Scientist: This site mixes greasy side chains on strands with acidic and basic ones close by. How can an antibody cover the first without burying the second unpaired? The target is an Asgard archaeal Sm domain-containing protein, or possibly one domain of it.

Target: MPIKALEQQLNDIVSIKLKDQRIFRGRLTRCDMYMNLTLVDAEELEEENTKAKYGQVLIRGNNILWIQIPE

Starting antibody Fv: VH: QVQLVESGGGVVQPGRSLRLSCAASGFTFSDYGMHWVRQAPGKGLEWVAVMMYDGGEKDYVDSVKGRFTISRDNSKNTLYLQMNRLRAEDTAVYYCAREELNDIGVPDVYTSDGLGVWGQGTTVTVSS VL: DIQMTQSPSSLSASVGDRVTITCRASQGIYNDLGWYQQKPGKAPKRLIYAASSLASGVPSRFSGSGSGTEFTLTISSVQPEDFVTYYCLQYLNTPYTFGGGTKVEIK

This is the structural model for those sequences.
């Protein structure tokens, strides 16, 4: 995903799949050109169910498999 | 021993510049977000700026935007604050602080436990 | 920006008293709230992180509670070294913001 498209999603809910298959969903508050992300109101998901909640998570871009923006 | 030591404070006239340094030791500097926090005489604490662990993300309190620049040199384990166009209201003790990142058991995913390591501070006085 | 309203601004207590300090956030901050102690002329020291977790080396008489918008620091039995100033800090979003501080004074 181009960084400019992701910047348009700032303050929107996104879902992030990591290379180890874990999924995080939260409000995107920061991103950079290396796809390092900050999510707030973040949830770790398992089978569409919330496994854990976090106030803020920092995700390094090199571990991201894909990013899903809201429909 | 985790340690932060600030330097570069002094007395300067309004409109002048100063550069503060924060020397870090006892930890892998490049793994941590670093912050500046200041305290005017007799006043409370005010967060000033952050530079995230990879050096890509910066943010500032509104009153210093456009005048202050945070930077870091990971090869020297040093955080900097370039302060231009100083004003009397910038008079304060300036602390550097390390953001405490917590591994949550997921590679390359962290949470923050706030500002856990602080330097002793360096004093900046802006006066005519 | 998130505003932190800390109360009271000062209080008086005797050694052995229970002391309670409150911070309220202008919006929900989950548990991204820390409590800091500052002695005169010294840097702040973190007491509590994640609203209720005790930082390493901090005496167990300190405890934190709350989530969302309202948070409390409690000192269960104030000791002579505790008559100093305390701050809360929200670290959910930049700019990080401190409460206005509470000076705990000996009665």
């Amino acid at each position: 995903m181009p960084i400019k498209a992701l910047e348009q999603q700032l303050n929107d809910i996104v879902s992030i799949k990591l290379k180890d298959q874990r999924i995080f969903r939260g409000r995107l508050t920061r991103c950079d050109m290396y796809m390092n992300l900050t999510l707030v109101d973040a949830e770790e998901l398992e089978e569409e169910n919330t496994k854990a909640k976090y106030g803020q998570v920092l995700i390094r871009g090199n571990n991201i498999l894909w990013i899903q923006i809201p429909e | 021993q985790v340690q932060l030591v600030e330097s570069g404070g002094g007395v300067v006239q309004p409109g002048r510049s100063l550069r503060l340094s924060c020397a870090a030791s006892g930890f892998t500097f490049s793994d941590y977000g670093m912050h500046w926090v200041r305290q005017a005489p007799g006043k409370g604490l005010e967060w000033v700026a952050v530079m995230m662990y990879d050096g890509g993300e910066k943010d500032y309190v509104d009153s210093v935007k456009g005048r202050f620049t945070i930077s870091r040199d990971n090869s020297k384990n040093t955080l900097y604050l370039q302060m231009n166009r100083l004003r009397a209201e910038d008079t304060a003790v300036y602390y550097c602080a390390r953001e405490e990142l917590n591994d949550i058991g997921v590679p390359d995913v962290y949470t923050s436990d706030g500002l856990g390591v602080w330097g002793q501070g360096t004093t900046v006085t802006v006066s005519s | 920006d998130i505003q932190m309203t800390q109360s009271p601004s000062s209080l008086s207590a005797s050694v052995g008293d229970r002391v309670t300090i409150t911070c309220r956030a202008s919006q929900g901050i989950y548990n991204d709230l820390g409590w800091y102690q500052q002695k005169p002329g010294k840097a702040p020291k973190r007491l509590i992180y994640a609203a209720s977790s005790l930082a390493s080396g901090v005496p167990s008489r300190f405890s934190g509670s709350g989530s969302g918008t309202e948070f409390t620091l409690t000192i269960s039995s104030v000791q002579p070294e505790d008559f100093v100033t305390y701050y809360c800090l929200q670290y959910l979003n930049t700019p990080y913001t401190f409460g206005g501080g509470t000076k705990v004074e000996i009665k």

Colleague: Every structure and verdict on binding here is computed from a modeled interface, not measured. Numbering is sequential along each chain. The starting design is our first template, and it has no reliable placement on the target.

Scientist: What does the first trial, heavy P107N, do?

Colleague: It is predicted to bind worse. Replacing proline frees the CDR-H3 backbone, but neither version docks convincingly, so contacts offer no explanation.

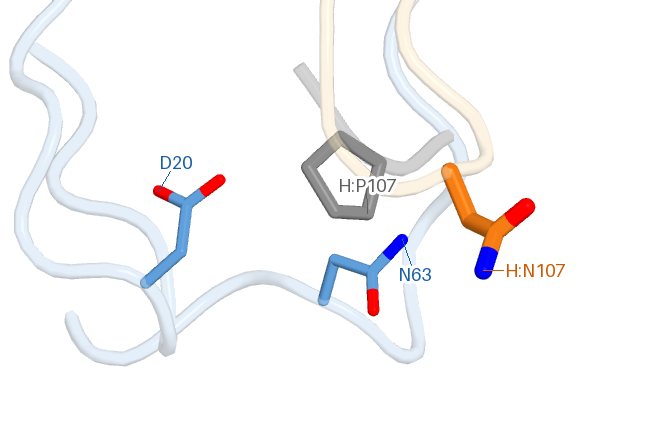
Heavy P107N near target Asp20 and Asn63, with the old side chain gray, the new one orange and target residues blue. Here and below, any dashes link polar atoms that lie close in one sampled model; the text goes by what most predictions agree on, which may be fewer bonds.

Scientist: And heavy V106P, next door?

Colleague: The calculation disfavors it. Proline restricts the backbone, but with placement still uncertain, the cause is unclear.

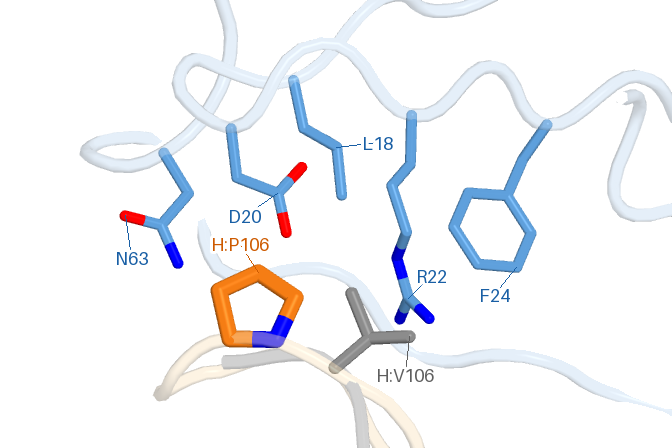
Heavy V106P with target Arg22 and Phe24.

Scientist: What about light T94L, in CDR-L3?

Colleague: Predicted binding is about the same. Leucine rests against target Arg30, but that brings no clear gain, so threonine stays.

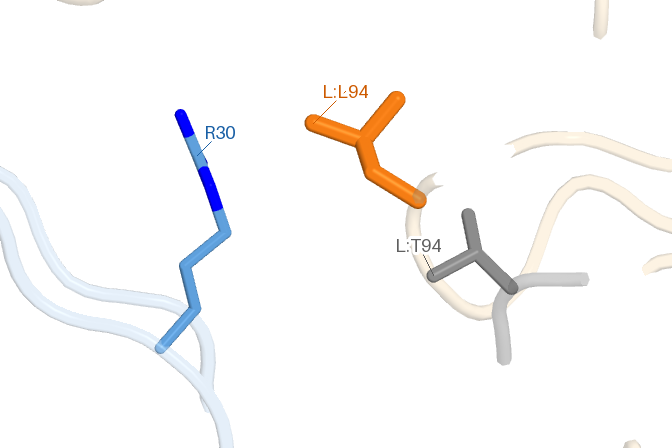
Light T94L with target Arg30.

Scientist: Suppose heavy V106D, D108Y and T111Y come together?

Colleague: They are predicted to destabilize the complex. They move a negative charge along CDR-H3 and add aromatic bulk, but no dependable pose emerges, and the blame can't be divided.

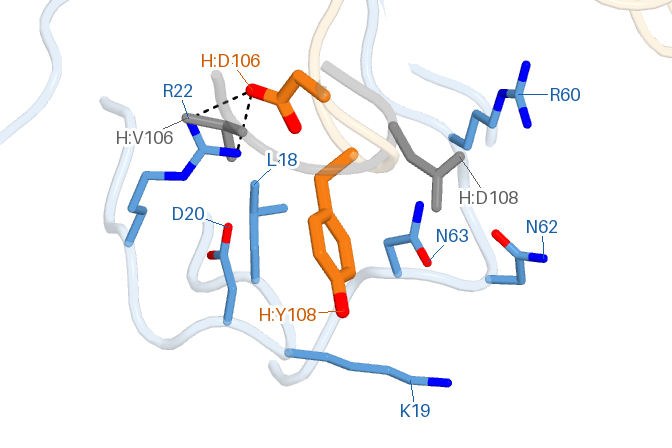
Heavy D108Y and V106D with target Asp20, Arg22 and Arg60.

Scientist: Heavy P107L with light Y30I?

Colleague: That pair is disfavored too. Aliphatic side chains replace a CDR-H3 proline and a CDR-L1 tyrosine, with no trustworthy contacts to interpret.

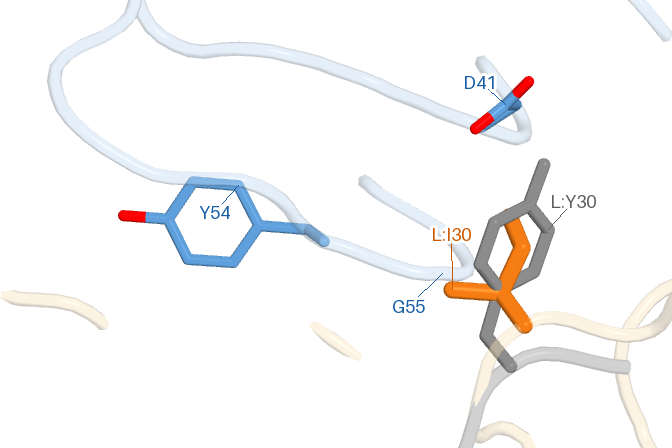
Light Y30I with target Asp41, Tyr54 and Gly55.

Scientist: How does heavy Y53T fare?

Colleague: The calculation is essentially indifferent. Removing this CDR-H2 ring leaves the docking unresolved, and the template stands.

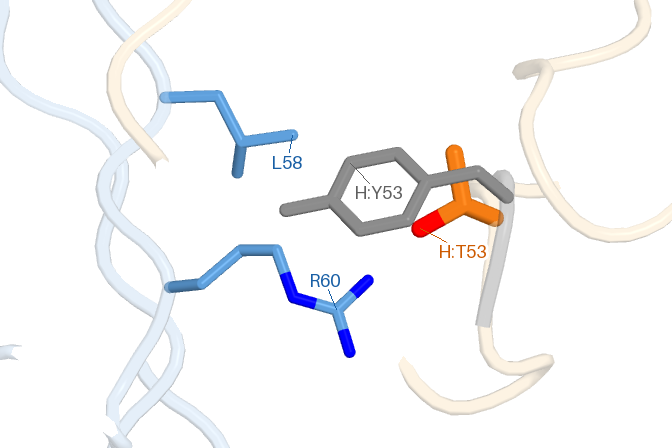
Heavy Y53T with target Leu58 and Arg60.

Scientist: And heavy Y110W with S112A?

Colleague: Worse binding is predicted. CDR-H3 gets a larger ring and loses hydroxyls, but there is still no credible interface to show why that costs anything.

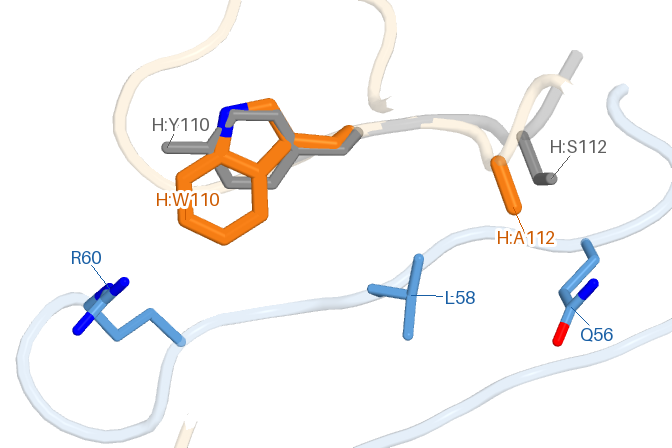
Heavy Y110W and S112A with target Gln56, Leu58 and Arg60.

Scientist: What about heavy D54Y with light Y91L?

Colleague: This is predicted to bind far better and becomes the template. A defined pose appears: heavy Tyr54 lies against target Arg60, and light Leu91 makes a backbone hydrogen bond with target Gln56. An aromatic face suits arginine's flat, charged end, and the smaller leucine may let CDR-L3 approach the strand. Neither change can take the credit alone.

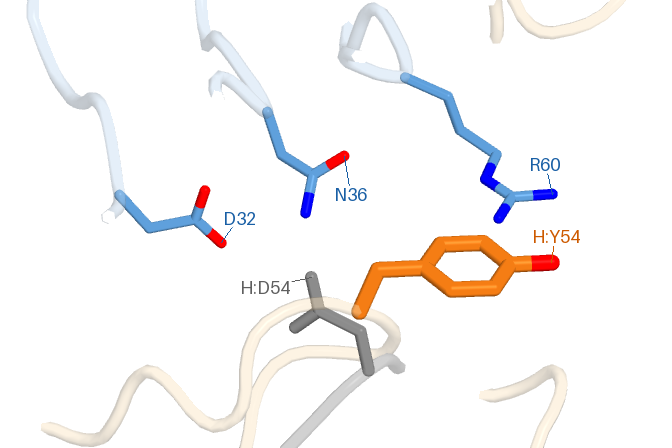
Heavy D54Y with target Asp32, Asn36 and Arg60.

Scientist: On that template, light L92M?

Colleague: The calculation favors it, so it carries forward. Leucine touched target Val40, while flexible methionine settles against Gly55, where the lack of a side chain leaves room. Light Tyr30 gains a hydrogen bond to target Asp41. Heavy Glu57 now meets target Cys31 and escapes its close approach to the like-charged Asp32, so the benefit may be spread across the interface.

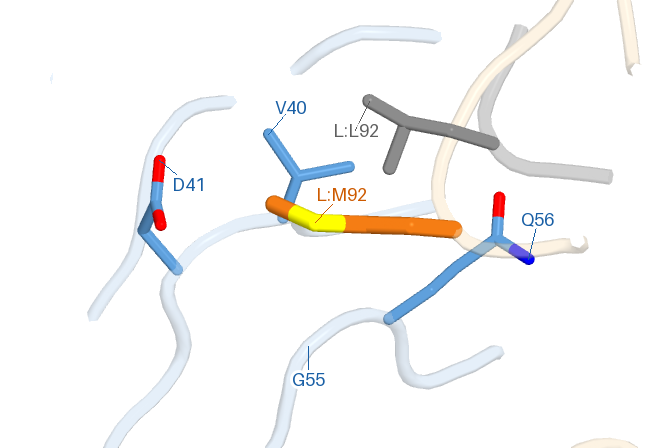
Light L92M with target Val40, Asp41 and Gly55.

Scientist: Heavy V109K?

Colleague: It is predicted to destabilize the complex greatly. Valine nestles against target Phe24, Val57 and Ile59, and with lysine the reliable pose disappears. Presumably this hydrophobic patch cannot accommodate a long, charged side chain.

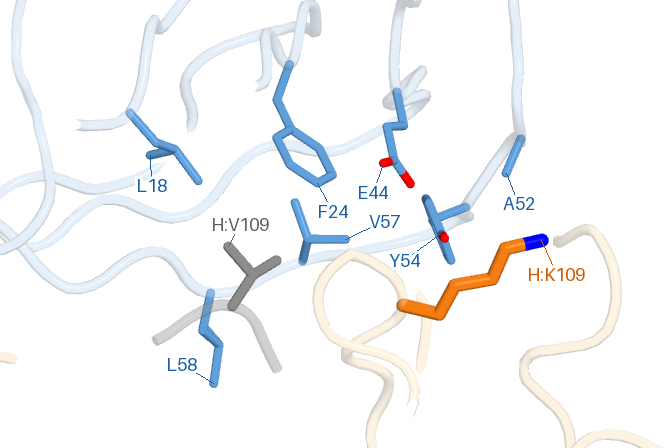
Heavy V109K laid onto the earlier design's pose, with target Leu18, Phe24 and Val57.

Scientist: How about heavy Y54R and E57W, both in CDR-H2?

Colleague: Together they are strongly disfavored. Heavy Tyr54 packed against target Asn36 and Arg60 and hydrogen-bonded to Thr38, whereas arginine only grazes target Tyr34. Heavy Glu57 lay along target Arg30, Cys31 and Asp32, and tryptophan keeps just Arg30. Repulsion from Arg60 and excess bulk are both plausible, but this trial can't separate them.

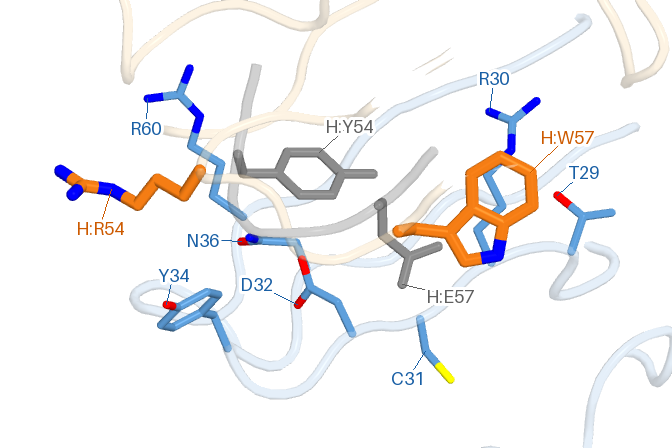
Heavy E57W and Y54R with target Arg30, Asp32, Tyr34 and Arg60.

Scientist: And heavy E57I alone?

Colleague: It is predicted to bind better, giving a new template. Isoleucine keeps glutamate's contacts and extends to target Asn36 and Leu37. A compact, uncharged side chain probably fits better beside acidic Asp32, which now hydrogen-bonds with the backbone of heavy Gly56. Heavy Met52 also gains packing on target Thr38, and heavy Thr111 on target Tyr54.

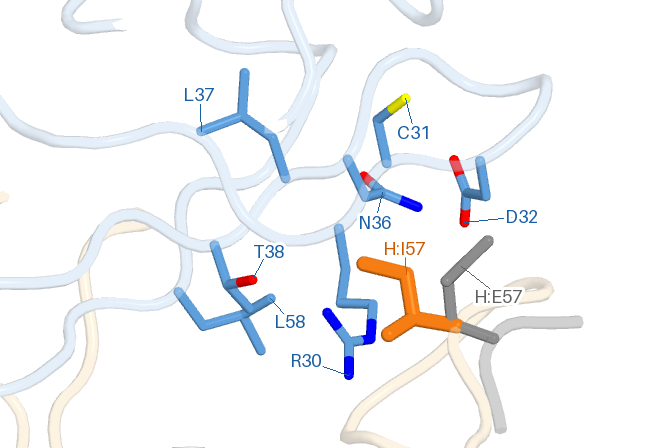
Heavy E57I with target Arg30, Cys31, Asp32, Asn36 and Leu37.

Scientist: What does heavy P107N do in this setting?

Colleague: Predicted binding hardly moves, so it isn't kept. Either residue makes a backbone hydrogen bond with target Asn63, but the neighbors make trades. Heavy Ile104 gains a backbone hydrogen bond to target Arg22, while heavy Val106 leaves Arg22 and Phe24. Heavy Asp108 loses packing on target Arg60 and forms a salt bridge with Arg22, but comes close to acidic Asp20. These effects may cancel.

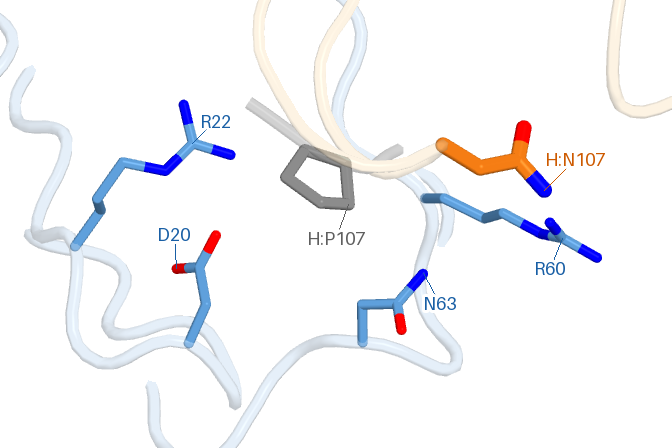
Heavy P107N with target Asp20, Arg22, Arg60 and Asn63.

Scientist: Heavy Y53F?

Colleague: The prediction is about level, and the template holds. Phenylalanine keeps tyrosine's packing on target Leu58 and adds Arg60, while heavy Gly56 loses its bond to target Asp32. The hydroxyl seems dispensable.

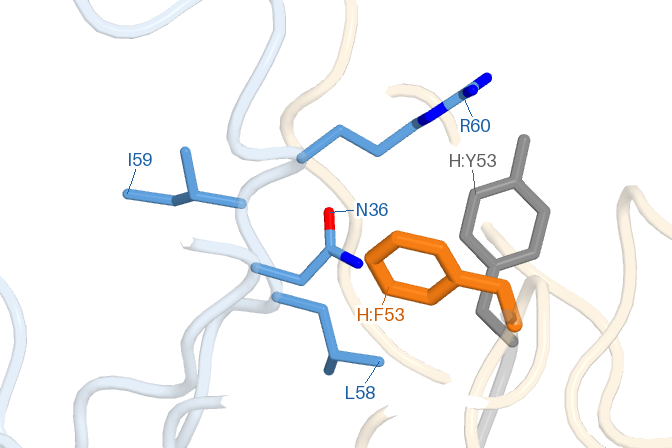
Heavy Y53F with target Leu58 and Arg60.

Scientist: And its neighbor, heavy M52Q?

Colleague: It is neither favored nor disfavored, so methionine stays. Polar glutamine gives up the packing on target Thr38 and only brushes Leu58. Heavy Leu101 replaces heavy Tyr53 against Leu58, heavy Ile57 leaves target Leu37, and heavy Asp108 loses its salt bridge with target Arg60. The contacts don't explain why this costs so little.

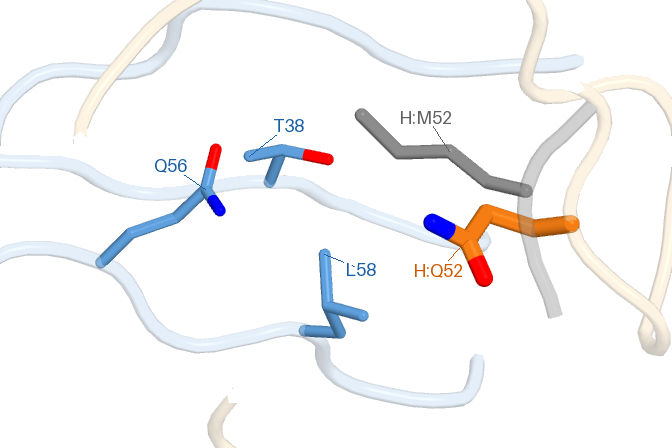
Heavy M52Q with target Thr38, Gln56 and Leu58.

Scientist: What about light D32N, in CDR-L1?

Colleague: That is predicted to bind worse. Aspartate hydrogen-bonds to the backbone of target Gln56, but asparagine merely skims Gly55 and Gln56. The bond from heavy Gly56 to target Asp32 goes too. Despite their similar shapes, the carboxylate is probably the better acceptor here.

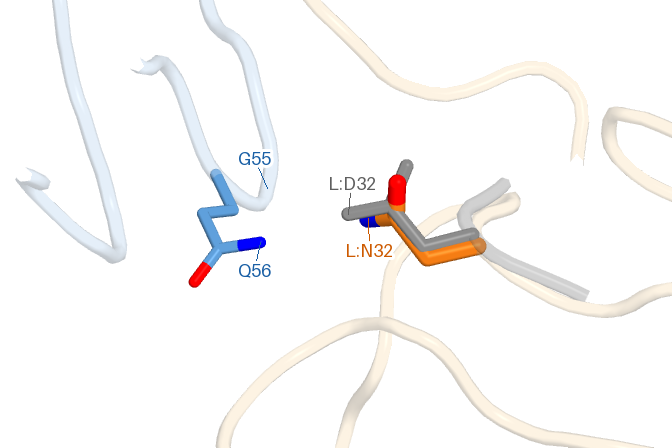
Light D32N with target Gly55 and Gln56.

Scientist: And heavy Y53F, P107N and D108S combined?

Colleague: The combination is predicted to stabilize the complex, and all three are kept. Heavy Phe53 still packs on target Leu58, and heavy Asn107 makes backbone hydrogen bonds with Arg60 as well as Asn63. Heavy Ser108 gives up aspartate's salt bridge and packing with Arg60, but keeps their backbone-to-backbone bond and the contact with Asn63. Again heavy Ile104 gains its bond to target Arg22 as heavy Val106 withdraws.

The first two changes were each neutral on this template. Serine may remove the repulsion from target Asp20 seen with P107N, but it is never tested alone, so the gain belongs to the set.

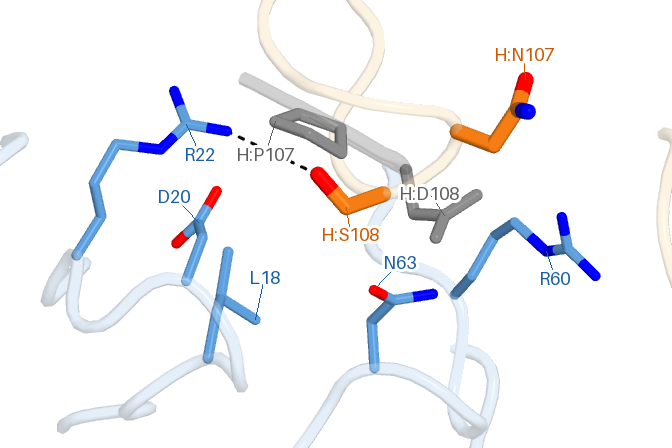
Heavy D108S and P107N with target Asp20, Arg22, Arg60 and Asn63.

Scientist: Which design is best overall?

Colleague: That one, with heavy Y53F, D54Y, E57I, P107N and D108S, and light Y91L and L92M. It has a confidently modeled interface and is predicted to bind far better than the start.

Its sequence: VH: QVQLVESGGGVVQPGRSLRLSCAASGFTFSDYGMHWVRQAPGKGLEWVAVMMFYGGIKDYVDSVKGRFTISRDNSKNTLYLQMNRLRAEDTAVYYCAREELNDIGVNSVYTSDGLGVWGQGTTVTVSS VL: DIQMTQSPSSLSASVGDRVTITCRASQGIYNDLGWYQQKPGKAPKRLIYAASSLASGVPSRFSGSGSGTEFTLTISSVQPEDFVTYYCLQLMNTPYTFGGGTKVEIK

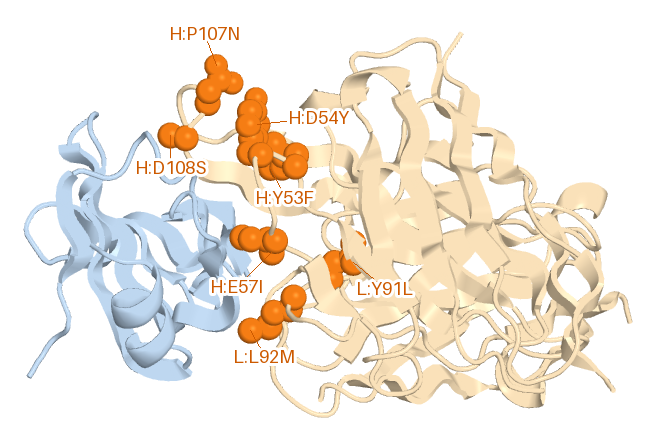
The whole final complex, with the target pale blue, the binder pale orange and side chains that differ from the start as orange spheres.

Scientist: So what does this target want from a binder?

Colleague: The predictions favor a compact hydrophobic residue at heavy 109, against target Phe24, Val57 and Ile59. Beside it, heavy Ser108 and Tyr110 pair their backbones with target Arg60 and Leu58. In CDR-H2 the favored designs have tyrosine at heavy 54 against Arg60 and isoleucine at heavy 57 beside Cys31 and Leu37, with heavy Asp59 forming a salt bridge to Arg30.

On the light chain, they have aspartate at 32, leucine at 91 and methionine at 92, all hydrogen-bonding with target Gln56 through their own backbone or the target's. Heavy 52 and 53 appear more tolerant. The calculation argues against lysine in the hydrophobic patch, asparagine at light 32, and arginine at heavy 54 combined with tryptophan at 57. It also suggests keeping acidic side chains clear of target Asp20 and Asp32.